Editing an antibody against an antibiotic biosynthesis monooxygenase

The target is an antibiotic biosynthesis monooxygenase from Pseudomonadota: MSNSVKIIAILTARPGKAEALGTLLDSMVAPSRAEPGNLRWDVWQDQNDPGLFVLDELYTDGEAVIAHRETPHFRNYFSKINDLAERTALVLGSVHVA

The starting antibody Fv, numbered sequentially along each chain, is: VH: QVQLQESGPGLVKPSETLSLTCTVSGFSHNEEPWHWVRQAPGKGLEWLGVISQYGFTVYNTPFTSRLTISVDTSKNQFSLKLSSVTAADTAVYYCARDDLSFEAHWGQGTLVTVSS VL: EIVLTQSPDFQSVTPKEKVTITCRASQSVGTNLHWYQQKPDQSPKLLIKHASTLASGIPSRFSGSGSGTDFTLTINSLEAEDAATYYCQQKNHFPRTFGQGTKLEIK

This is the structural model for those sequences.
């Protein structure tokens, strides 16, 4: 996938918000995976810190990323995420990917 | 409360490059993509393309060889360049963006005339 | 590319009458179909988002319905200020596309 785009998002729940964050992320899984250009939308949790989550997203190309950002489920997530967590997102191209 | 304003030359000579800037003011989340749309005099609306804050673009098929959309997030500015223009490119050019609630925000539009 | 075909192209209408404008998509766009109003020398104004949701500040005489390929914009009691050109737009596929427009004039 020479044009594929990886997004890694690191989400650290604010105090008392880990459960609400997990619920919000759960709501994103099925709709994001249903998008035509989505190849992966996985949620990972740190084994020591239950409030620390990592999103592993993969898209066919930049068009698919734009389409994702215009969905109702992304807009709902983005409208709530800052109140629930600190968010760092990396938008990555491939260098060596199997 | 998001405000969009197009700016650029109103007259462009045939074969030259049309260049416009859209300035976004008011509060804006960086994750919403920005669109360009045009309307030839007396004609309908034509979607030109879109850009994300990360520089990903999608262009309408007829324009893929002539259109460049770019972004400068530090200035909240989005630019359009259309090369090799002809009289058929005479139109009102709009920048547009949906907010997080899918309410649409359009600039006032700017007329660009392609004429010798 | 998704072609949106509006009907009618033009309609002359009497105030207080019900007006119906249709938009047919060449393939399904789900509910990702939106309606705009445009008056002369103005930017398009969003009326209906996602087929049936009224945009902020839009009078309740406007409504939208439909999904898939067949969509309808209804003005239940036409006002003189509703004289304008109406466009449907789909945001389900790239490129985004507009219908050709429907012009309403007051008799």

All structures and outcomes here come from computer prediction, and none has been measured.

What happens when VH F102L is paired with VL F94G? In the starting design, our first template, VH F102 lies against target E70, P72 and R75, and VL F94 against target E63, I66 and A67. The pair is predicted to weaken binding greatly, and the variant cannot be placed on the target with confidence. Losing both rings probably removes too much packing, though their separate costs are unknown.

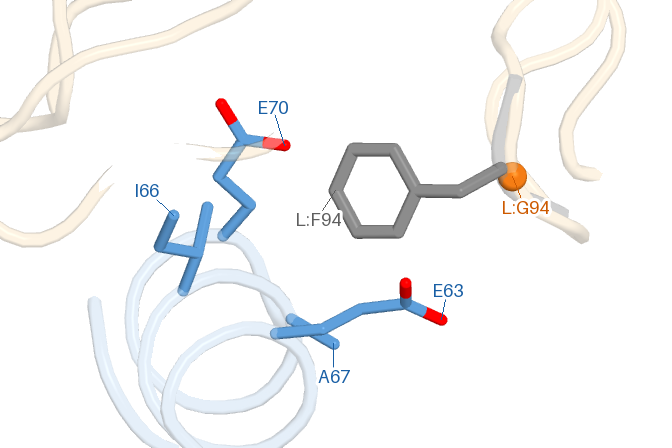
VL F94G, laid onto the template's pose, with the old side chain in gray, the new residue in orange and target E63, I66, A67 and E70 in blue. The close-ups each come from a single predicted structure, whose polar contacts are dashed; only those that persist from model to model count as bonds in the text.

How do VH T57V and VH D98A fare together? VH T57 only grazes target I66, as VH D98 does target R75. Predicted affinity is about the same, so the template stays. The valine still grazes target I66, and the alanine makes a backbone hydrogen bond to target R75. Neither original side chain seems essential here.

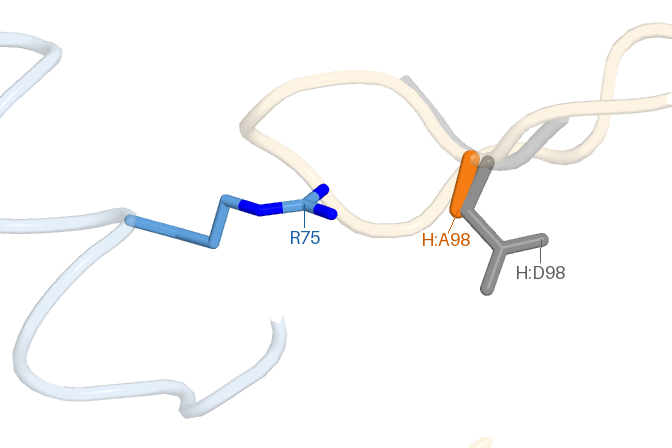
VH D98A beside target R75.

What about VH D98Y with VL F94R? The aspartate sits at the fringe of target R75, while the phenylalanine covers target E63, I66 and A67. This variant comes out far behind in the prediction. The tyrosine remains marginal, and the arginine retains only target E63. VH E32 gains a salt bridge to target R75, but VH H29 leaves target F78. A charged side chain may be a poor cover for nonpolar target I66 and A67, although the tyrosine could share the blame.

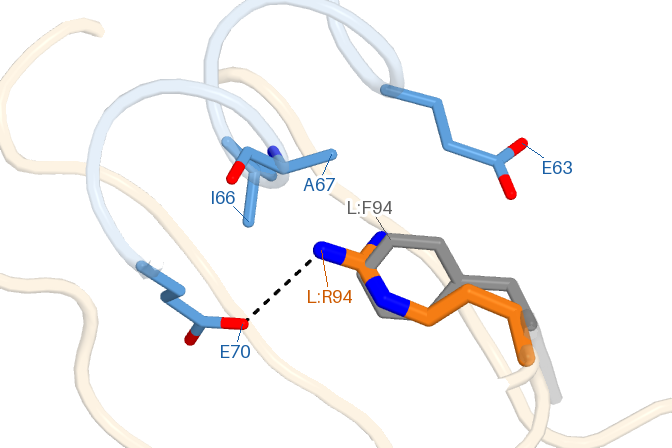
VL F94R with target E63, I66, A67 and E70.

What do VH P33N and VH T57L do? VH P33 rests on target I66 and E70, and VH T57 just reaches the same isoleucine. The edits are expected to reduce affinity sharply, and no reliable complex emerges. Proline restricts the backbone, so replacing it may cost loop shape as well as contact, but the leucine's effect cannot be separated out.

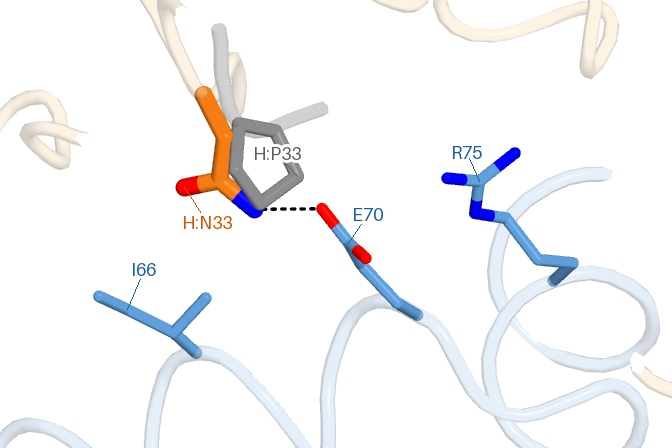
VH P33N near target I66, E70 and R75.

How does VH H29D do on its own? The histidine leans on target F78. The edit is predicted to strengthen binding, and this variant becomes the template. The aspartate keeps that contact, while nearby VH E32 now packs against target R75 and forms a salt bridge with it. The benefit may come from a resettled loop, or from added negative charge near the target's arginines.

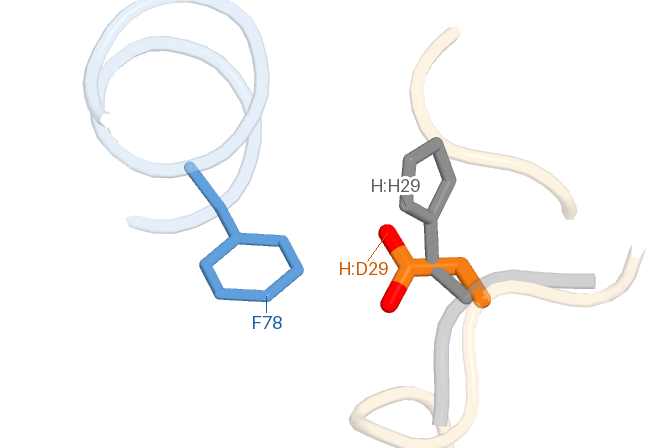
VH H29D next to target F78.

What follows from combining VH P33A and VH Y54F? The proline contacts target I66 and E70, and the tyrosine contacts target V91. The prediction puts this variant far behind the template. The phenylalanine holds on to target V91, but the alanine only brushes target E70. VH D29 and E31 both leave target F78, the salt bridge to target R69 passes from VH E31 to VH E32, and VH S52 meets target I66. This suggests a loop rearranging without its proline, though the missing hydroxyl may matter too.

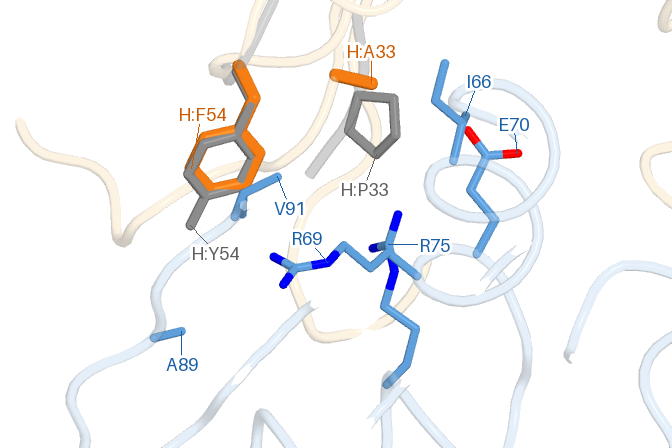
VH Y54F and VH P33A among target I66, R69, E70, R75, A89 and V91.

What is the effect of VH F56G? This phenylalanine sits in a patch formed by target V5, G62, V65, I66 and V91. The edit is expected to reduce affinity greatly, leaving no dependable bound arrangement. Glycine has no side chain to bury, so the likely cause is lost hydrophobic packing where the target's helix meets its strands.

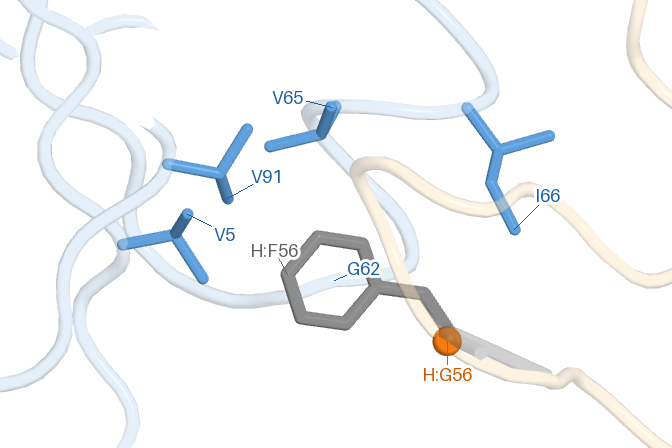
VH F56G with target V5, G62, V65, I66 and V91.

And VL F94I, made alone? The original ring spans target E63, I66 and A67. The swap is predicted to weaken binding greatly, and the complex is too uncertain to read new contacts from. Since isoleucine is also hydrophobic, the site seems to need more than that, perhaps the reach and flat face of a ring.

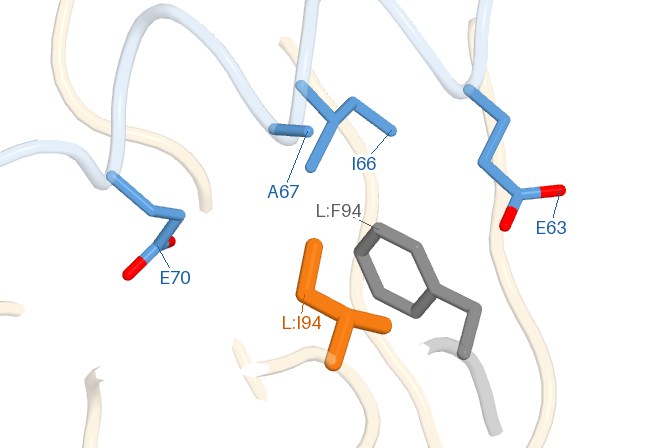
VL F94I beside target E63, I66, A67 and E70.

Where do VH E32Q and VH Y54D lead? VH E32 packs against target R75 and forms a salt bridge with it, and VH Y54 touches target V91. Together the edits are expected to enhance affinity, and both enter the template. The glutamine stays against target R75 and hydrogen bonds to it and to the backbone of target R69. The aspartate keeps target V91 and adds a salt bridge to target R69.

Elsewhere, VH E31, S52 and D98 gain packing against target F74, I66 and R75 respectively, while VH D99 loses its backbone hydrogen bond to target R75 and VH F102 leaves target E70. The new polar bonds around target R69 plausibly outweigh the losses, but neither edit can claim the gain alone.

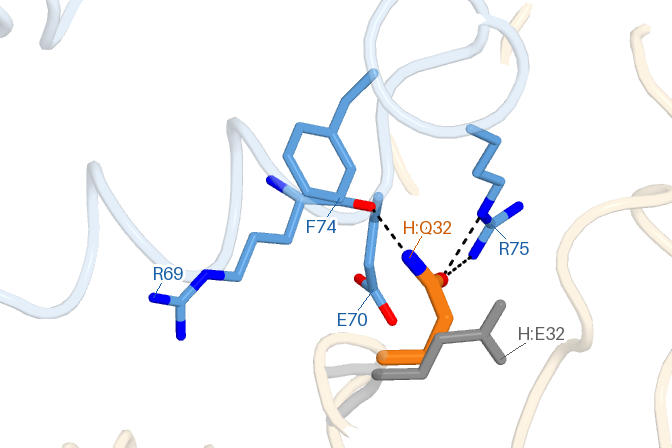
VH E32Q amid target R69, E70, F74 and R75.

What does VH L100Q change? In the current template, the leucine nestles against target R75, F78 and S79. The variant falls far behind in the prediction. Glutamine keeps only target F78, and VH E31 stops packing against target R69. A polar amide probably fills this helical surface less well than a branched hydrocarbon.

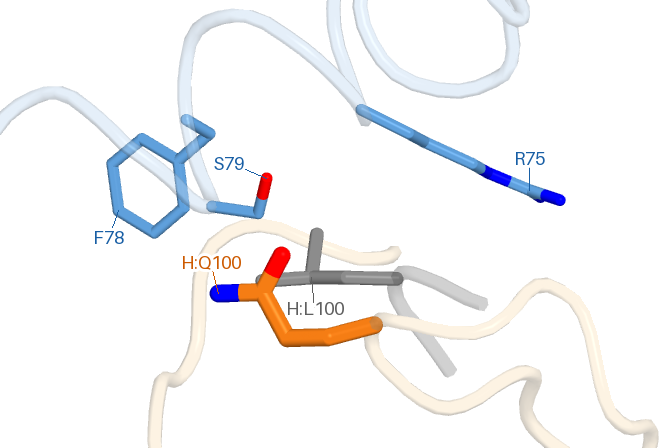
VH L100Q with target R75, F78 and S79.

How does VH P33K compare with the template? The proline still sits on target I66 and E70. The edit is predicted to weaken binding by a wide margin. Lysine forms a salt bridge with target E70 but gives up target I66. VH Q32 also loses its hydrogen bonds to target R69 and R75, and VH N30 replaces VH D29 against target F78. The new charge pair apparently cannot repay the disturbance to the loop.

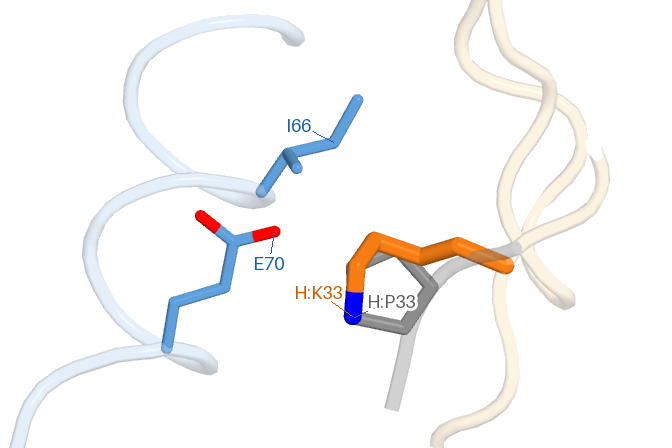
VH P33K near target I66 and E70.

What if VH T57I and VH F102I are made together? The threonine skims target I66, and the phenylalanine presses on target P72 and R75. The pair is expected to reduce affinity substantially. Each isoleucine keeps its predecessor's partners, VL H50 gains contact with target P72, and VH D54 loses target V91. These modest shifts do not readily explain so large a drop.

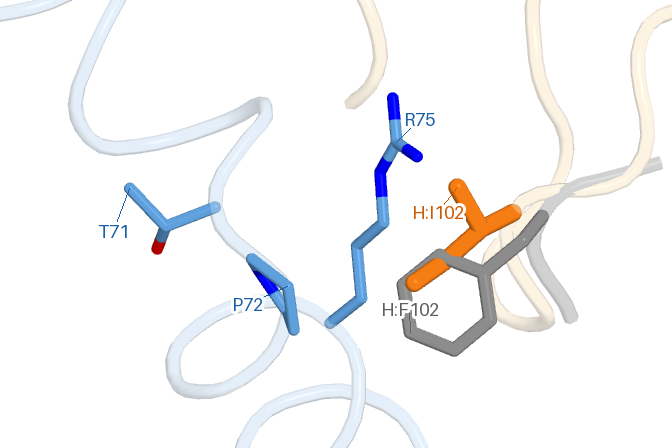
VH F102I beside target T71, P72 and R75.

What comes of VH N30D with VL T31S? Neither original residue has a consistent contact with the target. The variant comes out ahead in the prediction, and both edits are carried into the template. VH D30 takes over from VH D29 against target F78, while VL S31 still has no regular partner. More negative charge near the target's arginines may help, but the contacts do not settle the cause or show which edit is responsible.

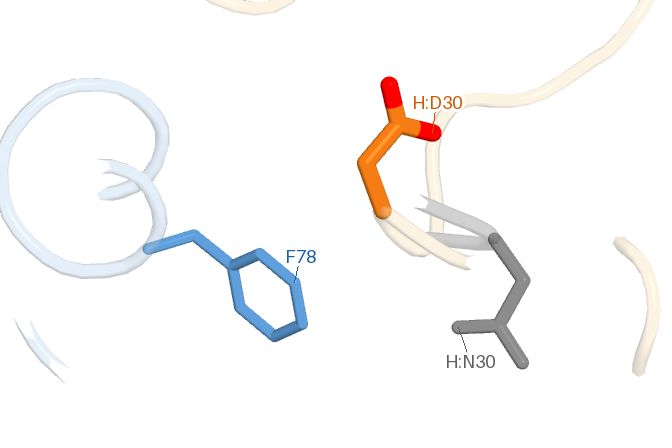
VH N30D next to target F78.

How about VH D30K alongside VL F94M? The aspartate touches target F78, and the phenylalanine lies across target E63, I66 and A67. These edits are predicted to weaken binding, so they are dropped. The lysine finds no lasting contact, and the methionine only brushes target E63, I66 and E70. Positive charge facing a basic surface and looser packing without the ring could both contribute.

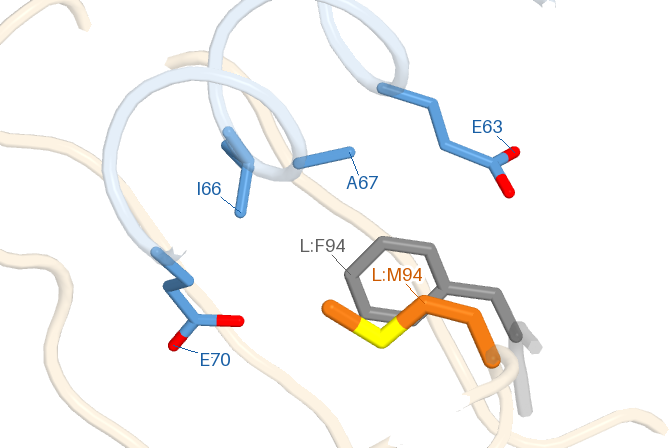
VL F94M with target E63, I66, A67 and E70.

What results from VH P33A with VH F56M? The proline meets target I66 and E70, and the ring covers target V5, G62, V65, I66 and V91. In the prediction, the variant ends up far behind. Alanine hardly reaches the proline's partners, and methionine keeps the helix but misses target V5 and V91 on the strands. VH Q32 loses its bond to the backbone of target R69, and VH D54 slips off target V91. Gains elsewhere, including VH F102 against target E70 and T71, seem unable to offset the thinner packing.

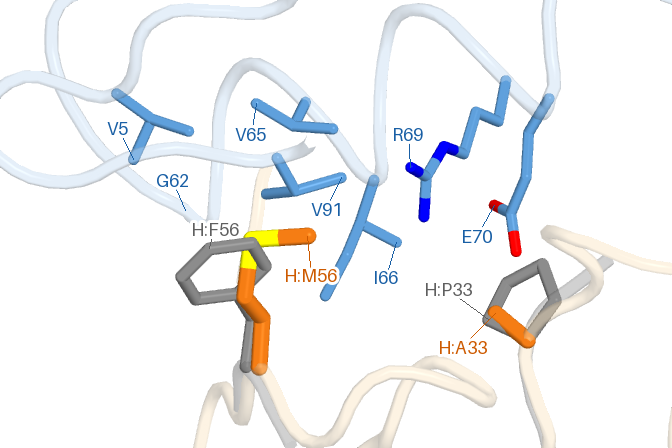
VH F56M and VH P33A among target V5, G62, V65, I66, R69, E70 and V91.

The best design carries VH H29D, N30D, E32Q and Y54D, plus VL T31S. It comes out far ahead of the start in the prediction, with a confidently modelled interface.

Its sequence is: VH: QVQLQESGPGLVKPSETLSLTCTVSGFSDDEQPWHWVRQAPGKGLEWLGVISQDGFTVYNTPFTSRLTISVDTSKNQFSLKLSSVTAADTAVYYCARDDLSFEAHWGQGTLVTVSS VL: EIVLTQSPDFQSVTPKEKVTITCRASQSVGSNLHWYQQKPDQSPKLLIKHASTLASGIPSRFSGSGSGTDFTLTINSLEAEDAATYYCQQKNHFPRTFGQGTKLEIK

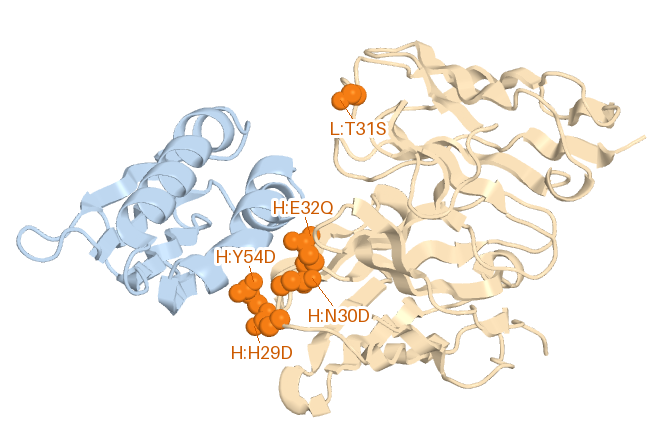
The whole final complex, with the target in pale blue, the binder in pale orange and the side chains that differ from the start as orange spheres.

For this target, the predictions favor well-fitted nonpolar side chains along its helices. That means phenylalanine at VH 56 to span target V5, I66 and V91, phenylalanine at VL 94 over target E63, I66 and A67, proline at VH 33 against target I66 and E70, and leucine at VH 100 by target F78. VH F102 also looks worth keeping, though it is never changed alone.

Around that core, they favor acidic and hydrogen-bonding groups facing target R69, R75 and R87: the retained VH E31, glutamine at VH 32 and aspartate at VH 54, with further aspartates at VH 29 and 30. Of these edits, only VH H29D shows its predicted benefit in isolation. VH H35 and VL R96, both left unedited, supply polar partners for target E70. The predictions argue against shrinking the aromatic anchors, swapping them for aliphatic side chains, or trading close packing for a polar group, even one that makes a salt bridge.